Designing a minibinder against riboflavin synthase

The target is riboflavin synthase from the Terrabacteria group, possibly a single domain of it: MFTGIVEEIGKVVRWQRSTQVCKLTIQCKKVLEDTNLGDSIAVNGVCLTVADLTPDSFTADIMVESLRKTSLADLPINGSVNLERALQVGGRLGGHWVTGHIDGVGVIKEIVPEANSIWYTIELPPSLEKYMVDKGSIAVDGVSLTIAKAESNMVTLSLIPHTAKITILGSKGVGDKVNIEADILGKYVYKMLMDRNEERKTQSEIDLNKLQQLGFI

The starting design is a minibinder of 91 residues: MSDDEIMERQLKRAMRILAKYQREASEDEGEFPKLLAKVDPKKQEEVLAKLARKLFERVAKSDDDEEDDEEFVKMLDEDIKKIKKELEENQ

Computed backbone of the complex, before any changes:
């Protein structure tokens, strides 16, 4: 579990692509402190497991199918990434509940600088619209942000200059892809609503079959 | 209004209540997530599912905004306090 508070910007130094598993190597420093093999590190909000360590890098194995669901597939060598270690005992929690499981890829449509903020408008996959509300929480490339306005499948976010400086979001432009994670509790509530609806539909189908069996229709 | 439209409105209300709780629950910040981080992933899922179920049941009982969102935020806060106590007792 993560907070959406980025600890460090890392650098992609190697991609080893194969048909089923890819190896991603990231140069970094801070997130390697107290990191062991098997630990989790979020890379642009994607929860990855540490498979190998050096004094100045870690390597993670990532399934090709998982790459296709995230913006990591487009990540170049020498590209910058947001890094956050998984929560540990005694860690602080800012932000909100972040799982590191990406729900979709958004596209930056507009960036408007102001004196004390930078406003980002992001277009989401339509399937994520239902999770988005004004003043709600969203994770963008692993950065916990508050939604200033949700309208259709578009969200407007206010980024303070500090966050823009210490994350890759400050260097992204219009047309760039970002990883999106919706609020985990919203996903659980949606599943419960869907399960109830499927139960109602199945019961209605059973009732129609009974009427047909009895010769009413 | 279709069943899908009703479901979407209920989800939006649940998300609005959750967002309001997250802004107003400053005293609980950091303690509950730290406790939850100490339990295994299966228990974490059970706790999150329990909270979501309680929120879903309250939203599903209302066809409109009969109750103030503030009242639902207080109920969610009480649920979190009870779960926090249960997690502390299992340490």
């Amino acid at each position: 579990m993560f907070t959406g508070i980025v600890e460090e910007i890392g650098k992609v130094v190697r991609w080893q692509r194969s048909t089923q598993v890819c190896k991603l190597t990231i140069q970094c420093k801070k997130v390697l402190e107290d990191t062991n093999l098997g630990d989790s590190i979020a890379v642009n909000g994607v929860c990855l497991t540490v498979a190998d360590l050096t004094p100045d890098s870690f390597t993670a194995d990532i399934m090709v199918e998982s790459l296709r669901k995230t913006s990591l597939a487009d990540l170049p060598i020498n590209g910058s990434v947001n890094l956050e270690r998984a929560l540990q005992v005694g860690g602080r929690l800012g932000g909100h509940w972040v799982t590191g499981h990406i729900d979709g890829v958004g596209v930056i449509k507009e960036i408007v600088p102001e004196a004390n903020s930078i406003w980002y408008t992001i277009e989401l996959p339509p399937s994520l619209e239902k999770y988005m509300v004004d003043k709600g929480s969203i994770a963008v490339d692993g950065v916990s942000l508050t939604i200033a306005k949700a309208e259709s499948n578009m969200v407007t976010l206010s980024l303070i200059p500090h966050t823009a400086k210490i994350t890759i979001l400050g260097s992204k432009g219009v047309g760039d892809k970002v990883n999106i994670e919706a609020d985990i509790l919203g996903k659980y509530v949606y599943k419960m609503l869907m399960d109830r609806n499927e139960e109602r539909k199945t019961q209605s189908e059973i009732d129609l079959n009974k009427l047909q069996q009895l010769g009413f229709i | 209004m279709s069943d899908d439209e009703i479901m979407e409105r209920q989800l939006k209300r649940a998300m609005r209540i959750l967002a309001k709780y997250q802004r107003e629950a400053s005293e609980d910040e950091g303690e509950f997530p730290k406790l939850l981080a100490k339990v295994d992933p299966k228990k974490q899922e059970e706790v999150l599912a329990k909270l979501a179920r309680k929120l879903f049941e309250r939203v599903a009982k209302s066809d409109d905004d009969e109750e103030d969102d503030e009242e639902f935020v207080k109920m969610l806060d009480e649920d979190i306090k009870k779960i926090k106590k249960e997690l502390e007792e299992n340490q």

All structures and changes in binding described here are computed predictions, not experimental observations.

The first variant carries L55T, in the binder's third helix, where Leu55 only grazes the target's Val189. The replacement is predicted to be advantageous and becomes the baseline, the design on which later variants are built. Thr55 makes no lasting target contact, but the first helix adjusts: binder Lys12, Ala19 and Gln22 gain contacts with target Val133, Gly136 and His96, respectively, while Met7, Gln10 and Leu11 lose some of theirs. The smaller side chain may act indirectly, by letting the helices settle differently.

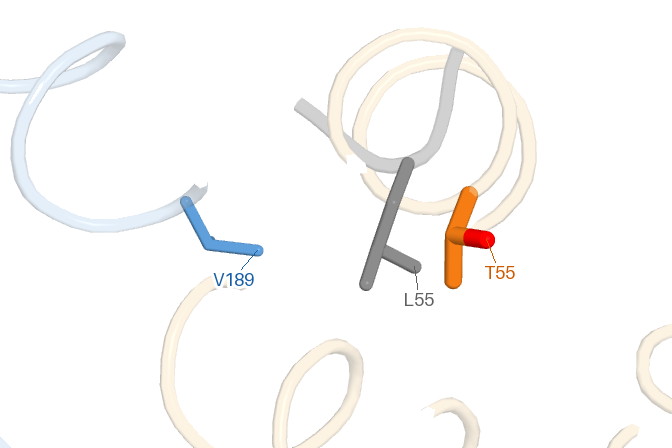
L55T beside target Val189, with the old side chain in gray, the new one in orange and target residues in blue. In every panel, a dashed line is a polar contact in that particular model; the text follows the consensus of the predictions, so the two can differ.

The next variant combines D4E and R16T in the first helix. Asp4 forms a salt bridge with target Arg200, and Arg16 lies against the target loop residues Val133 and Asp134. The pair is predicted to diminish binding and is dropped. Glu4 keeps the charge but not the salt bridge, and the short Thr16 only brushes the loop and nearby Lys135. Binder Lys12 also loses a hydrogen bond to the backbone of target Met132. Either replacement could be responsible.

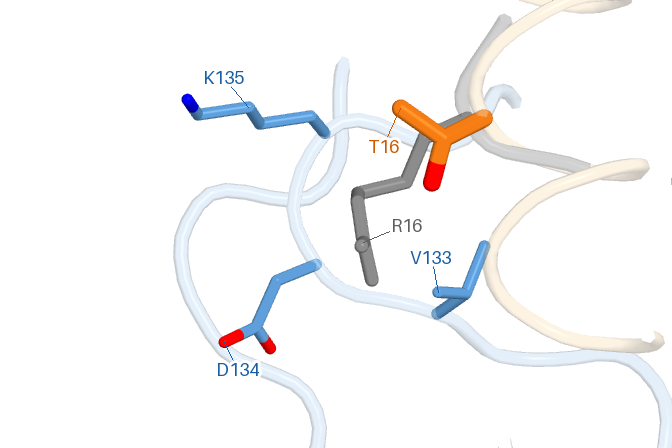
R16T with target Val133, Asp134 and Lys135.

A19L and R53F enlarge or reshape two contact residues: Ala19 in the first helix rests on target Gly136, and Arg53 in the third lies on target Met192. The calculation strongly disfavors this variant, and the baseline stays. No reliable bound arrangement emerges, so there are no new contacts to read. An alanine facing a glycine usually means a close approach to the backbone, and leucine may not fit, although Phe53 could also contribute.

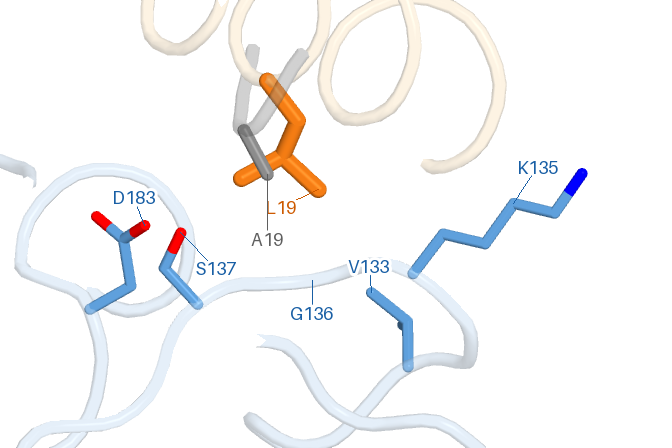
A19L with target Val133, Lys135, Gly136, Ser137 and Asp183.

A14R and A19E put charges in place of two first-helix alanines, which touch target Val189 and Gly136, respectively. This variant is predicted to bind far worse and is discarded. Again the model cannot place the binder with confidence. Both new side chains are long and costly to shield from water, so crowding or buried charge at either site is a plausible cause.

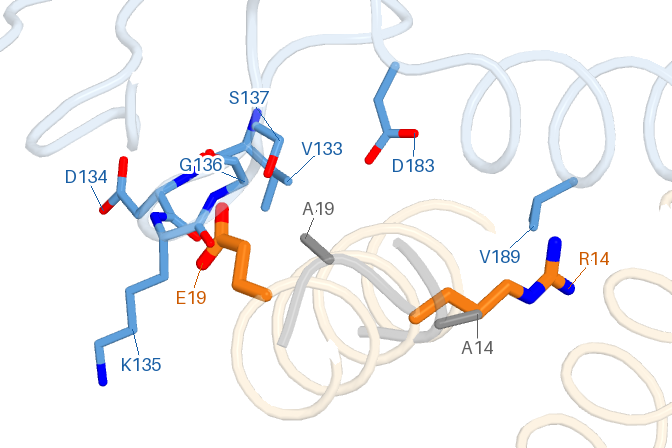
A19E and A14R laid onto the baseline's pose, with target Val133 through Ser137, Asp183 and Val189.

K12Q and R16F remove two positive charges from the first helix. Lys12 hydrogen-bonds to the backbone of target Met132 and touches Val133, while Arg16 contacts Val133 and Asp134. The replacements are predicted to weaken binding and are not kept. Gln12 retains the Val133 contact without the hydrogen bond, and Phe16 lies on Lys135 instead. New salt bridges from binder Asp3 and Glu29 to target Arg200 and Arg92 do not rescue the variant. Long, basic side chains may suit this loop, with its acidic Asp134 and available backbone carbonyls.

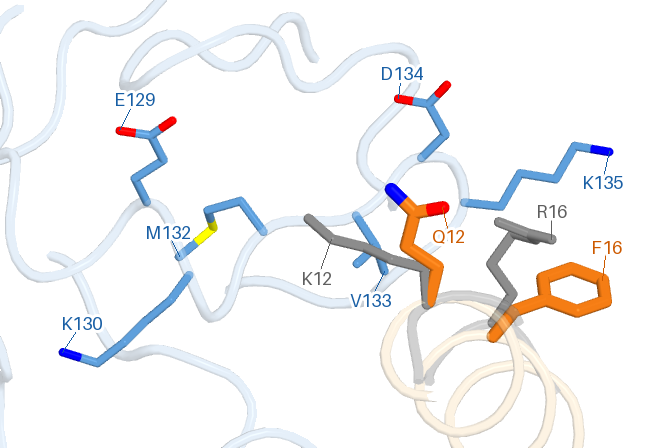
R16F and K12Q with target Glu129, Lys130 and Met132 through Lys135.

In the variant with M15F and A19T, the first helix gives up Met15, which nestles against target Tyr131 and Gly186, and Ala19, which faces Gly136. The combination is predicted to be severely damaging and is set aside. It yields no trustworthy complex. A rigid ring may fit poorly where flexible methionine did, and threonine adds a branch close to the backbone. Leucine, glutamate and threonine at position 19 have now all accompanied a large predicted loss. That suggests a tight space, though each came with a second replacement.

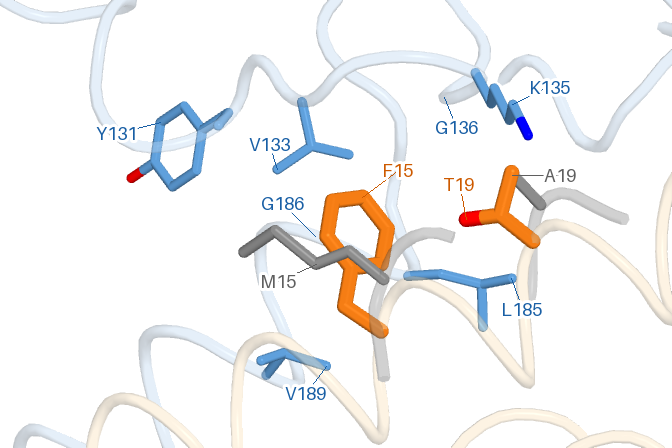
M15F and A19T with target Tyr131, Val133, Lys135, Gly136, Leu185, Gly186 and Val189.

R16K and R23Y alter two arginines of the first helix. Arg16 contacts target Val133 and Asp134, and Arg23 donates a hydrogen bond to the backbone of target Lys135. Binding is predicted to weaken greatly, so both arginines stay. Lys16 touches only Val133, and Tyr23 finds no stable partner. Binder Ala19 also loses Gly136, and Gln22 loses its hydrogen bond to the backbone of target Trp97. This end of the helix seems to loosen, perhaps because Arg23 anchors it, but a role for Lys16 cannot be excluded.

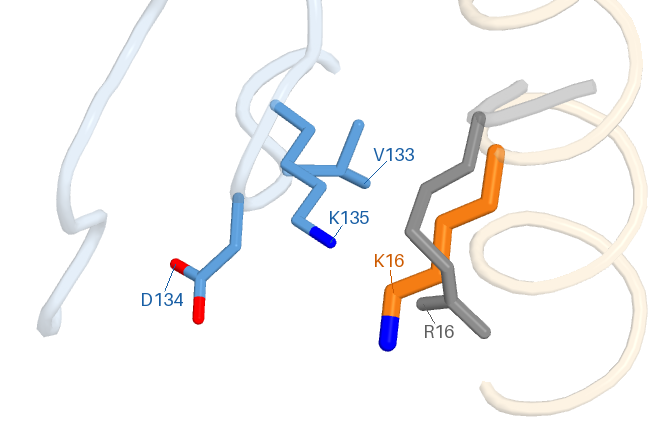
R16K with target Val133, Asp134 and Lys135.

Next come A37E in the second helix and L48K in the third. Ala37 is in marginal contact with target Val89, whereas Leu48 sits against Ile184, Leu185 and Tyr188 on a target helix. The variant is disfavored by the calculation and goes no further. Glu37 hydrogen-bonds to the backbone of target Met1, and Lys48 lies against Trp97, Leu185 and Tyr188 but leaves Ile184. Binder Lys34 also gains backbone hydrogen bonds to target Gln88 and Gly91. The cost of a charge in a hydrophobic patch may outweigh these polar gains.

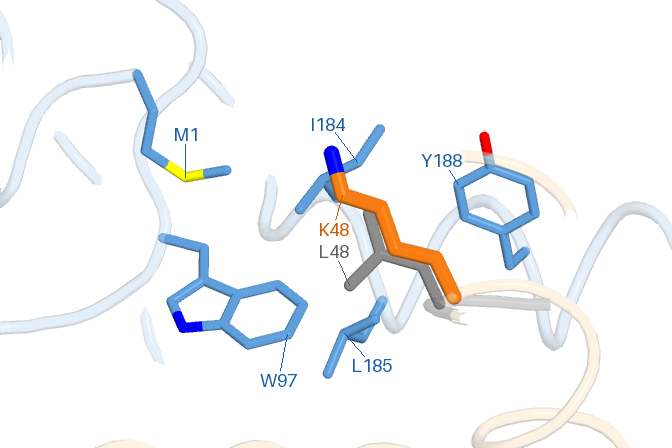
L48K with target Met1, Trp97, Ile184, Leu185 and Tyr188.

P33M and L36F both lie in the second helix, where Pro33 touches target Leu93 and Leu36 touches target Trp97. Together they are predicted to boost binding, and both enter the baseline. Met33 reaches target Met1, Leu87 and Trp97, while Phe36 contacts Met1. Binder Glu29 gains a hydrogen bond to Trp97, although Lys12 loses its bond to Met132. The likely benefit is fuller coverage of a nonpolar surface, and removing proline may also steady the helix. The two replacements share the credit.

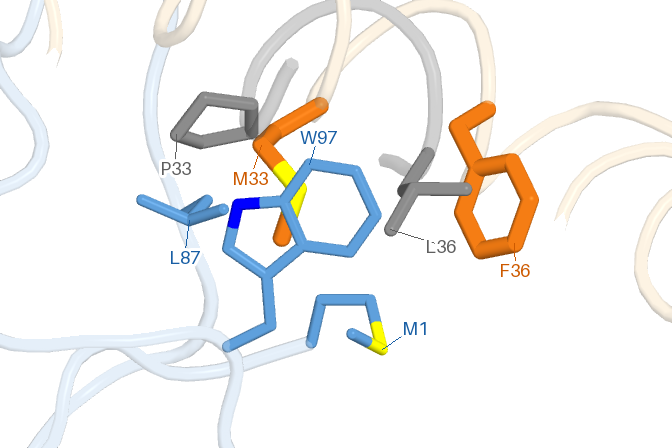
P33M and L36F with target Met1, Leu87 and Trp97, the old binder laid onto the new pose.

D4E returns, this time with R53K. In the current baseline, Asp4 is scarcely in contact with target Arg200, and Arg53 lies on target Met192. These replacements are predicted to be tolerated, with no clear gain, and are not adopted. Glu4 has no persistent contact, and Lys53 keeps Met192, presumably through the hydrocarbon stem that lysine and arginine share. This hints that R16T caused the earlier predicted loss alongside D4E, although the baseline has since changed.

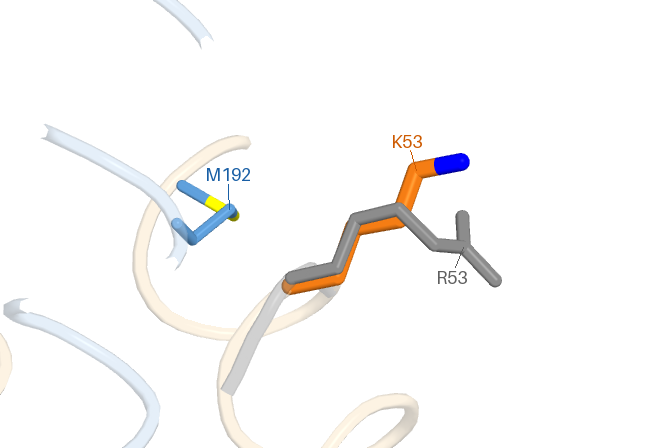
R53K beside target Met192.

Another variant pairs R53K with E29T in the second helix. Arg53 contacts target Met192, while Glu29 touches target Leu93 and hydrogen-bonds to Trp97. Predicted binding is about the same, and the baseline is retained. Lys53 again holds Met192, Thr29 merely skims Trp97, and binder Glu27 picks up target Gly91. The lost hydrogen bond appears to be worth little, as often happens when water can take its place.

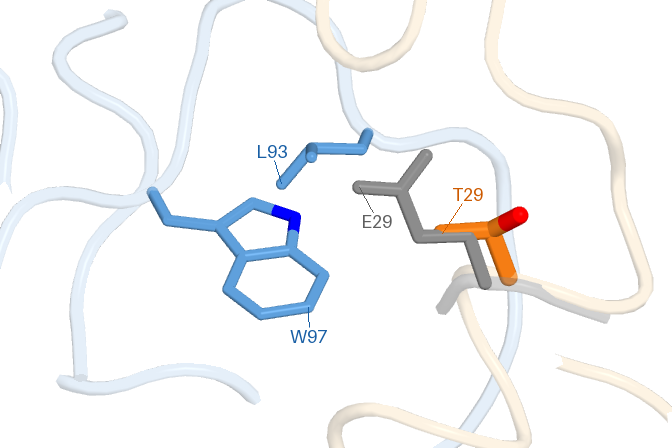
E29T with target Leu93 and Trp97.

R23W and A25Y introduce aromatic rings at the end of the first helix and in the following loop. Arg23 hydrogen-bonds to the backbone of target Lys135, and Ala25 touches target Leu93. The variant is predicted to bind worse and is not carried forward. Trp23 contacts target Gly95, Ser144 and Leu145 and hydrogen-bonds to Ser137, while Tyr25 has no settled contact. Both aromatic replacements of Arg23 lose the Lys135 bond and accompany weaker predicted binding. That bond may matter more than added bulk, though neither was tested alone.

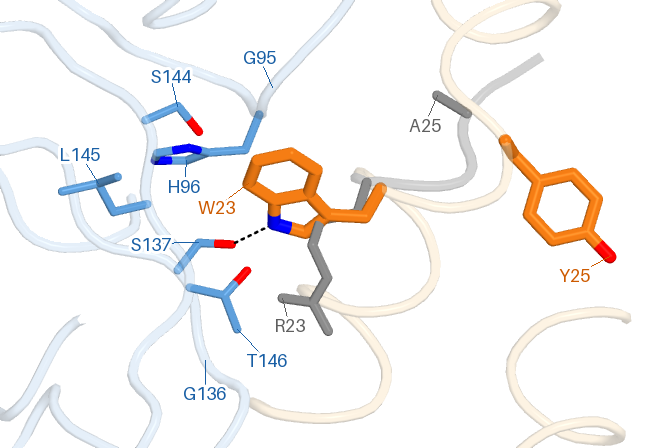
R23W and A25Y with target Gly95, His96, Gly136, Ser137 and Ser144 through Thr146.

I80V trims one carbon from Ile80, a fourth-helix residue that touches target Trp97. The replacement is predicted to be tolerated but brings no advantage, so isoleucine stays. Val80 no longer reaches the target, and binder Met15 and Lys34 lose contacts with target Val189 and Val89. Other binder residues also cover Trp97, which may make this contact dispensable.

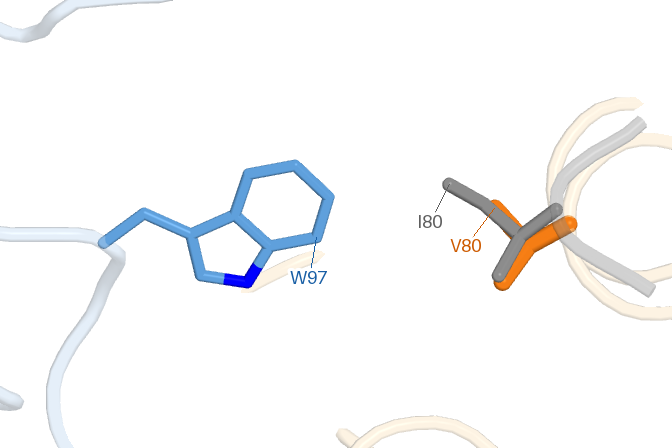
I80V beside target Trp97.

P41K changes a proline in the third helix that has no regular contact with the target. It is favored by the calculation and joins the baseline. Lys41 does not engage the target either; elsewhere, binder Ala37 gains target Met1 and Glu29 loses target Leu93. These contacts do not explain the result. An effect on the binder's own backbone or surface charge is possible.

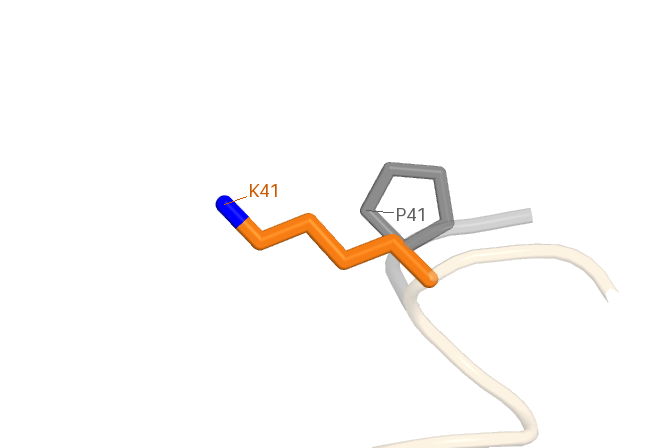
P41K, with no target residue close enough to be drawn.

L11K and M33L act on separate patches. Leu11 in the first helix rests on target Val189, Tyr190 and Leu193, and Met33 in the second contacts target Met1, Leu93 and Trp97. The pair is predicted to strengthen binding, and both are kept. Lys11 still touches Leu193 and adds a hydrogen bond to the backbone of target Lys130, while Leu33 lies on Leu87 and Trp97. Binder Phe56 gains Leu193, and Arg53 leaves Met192. Lysine may suit position 11 because its stem can pack while its charged tip finds a partner, and leucine preserves the hydrophobic character of position 33. Their separate contributions are unknown.

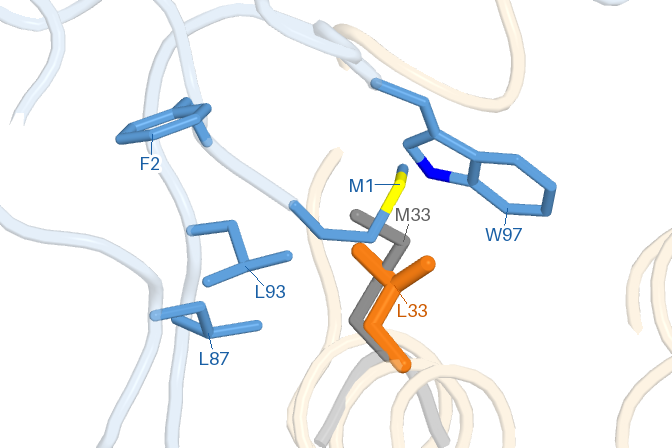
M33L with target Met1, Phe2, Leu87, Leu93 and Trp97.

This baseline is the best design overall. It differs from the start by L11K, P33L, L36F, P41K and L55T, is predicted to bind far better, and has a confidently modelled interface.

Its sequence is: MSDDEIMERQKKRAMRILAKYQREASEDEGEFLKLFAKVDKKKQEEVLAKLARKTFERVAKSDDDEEDDEEFVKMLDEDIKKIKKELEENQ

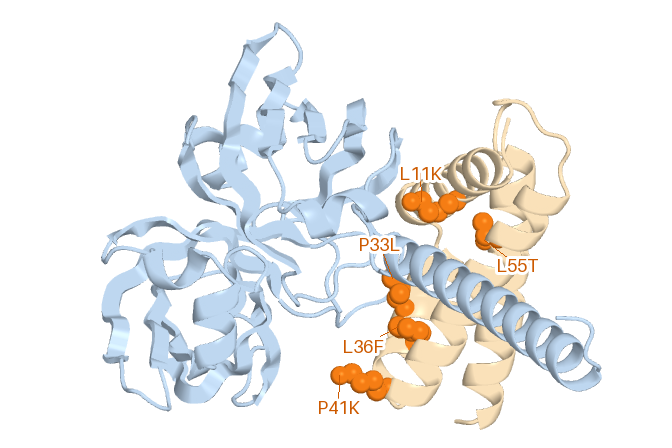
The final complex, with the target in pale blue, the binder in pale orange and side chains that differ from the start as orange spheres.

For this target, the predictions favor hydrophobic coverage of two adjoining surfaces. Target Trp97 and its neighborhood take binder Phe32, Leu33, Leu48 and Leu51. The target helix bearing Leu185, Tyr188, Val189, Met192 and Leu193 takes binder Met15, Leu18, Leu48, Ala52 and Phe56, with small Ala14 against Val189. Opposite target Gly136, the predictions favor keeping alanine at binder position 19.

Around these surfaces, the favored design uses long polar side chains. Binder Lys11 and Arg23 bond to the backbone of target Lys130 and Lys135, Gln22 bonds to Trp97 and Asp183, and Arg16 lies along Lys135. Away from direct contact, threonine at 55 and lysine at 41 are each favored on their own, while positions 4, 29, 53 and 80 accept the modest changes tried. The calculations argue against larger residues at 14 and 19, rings at 15 and 23, replacing Arg16 and putting a charge at 48, with the caution that each of these was tested alongside another replacement.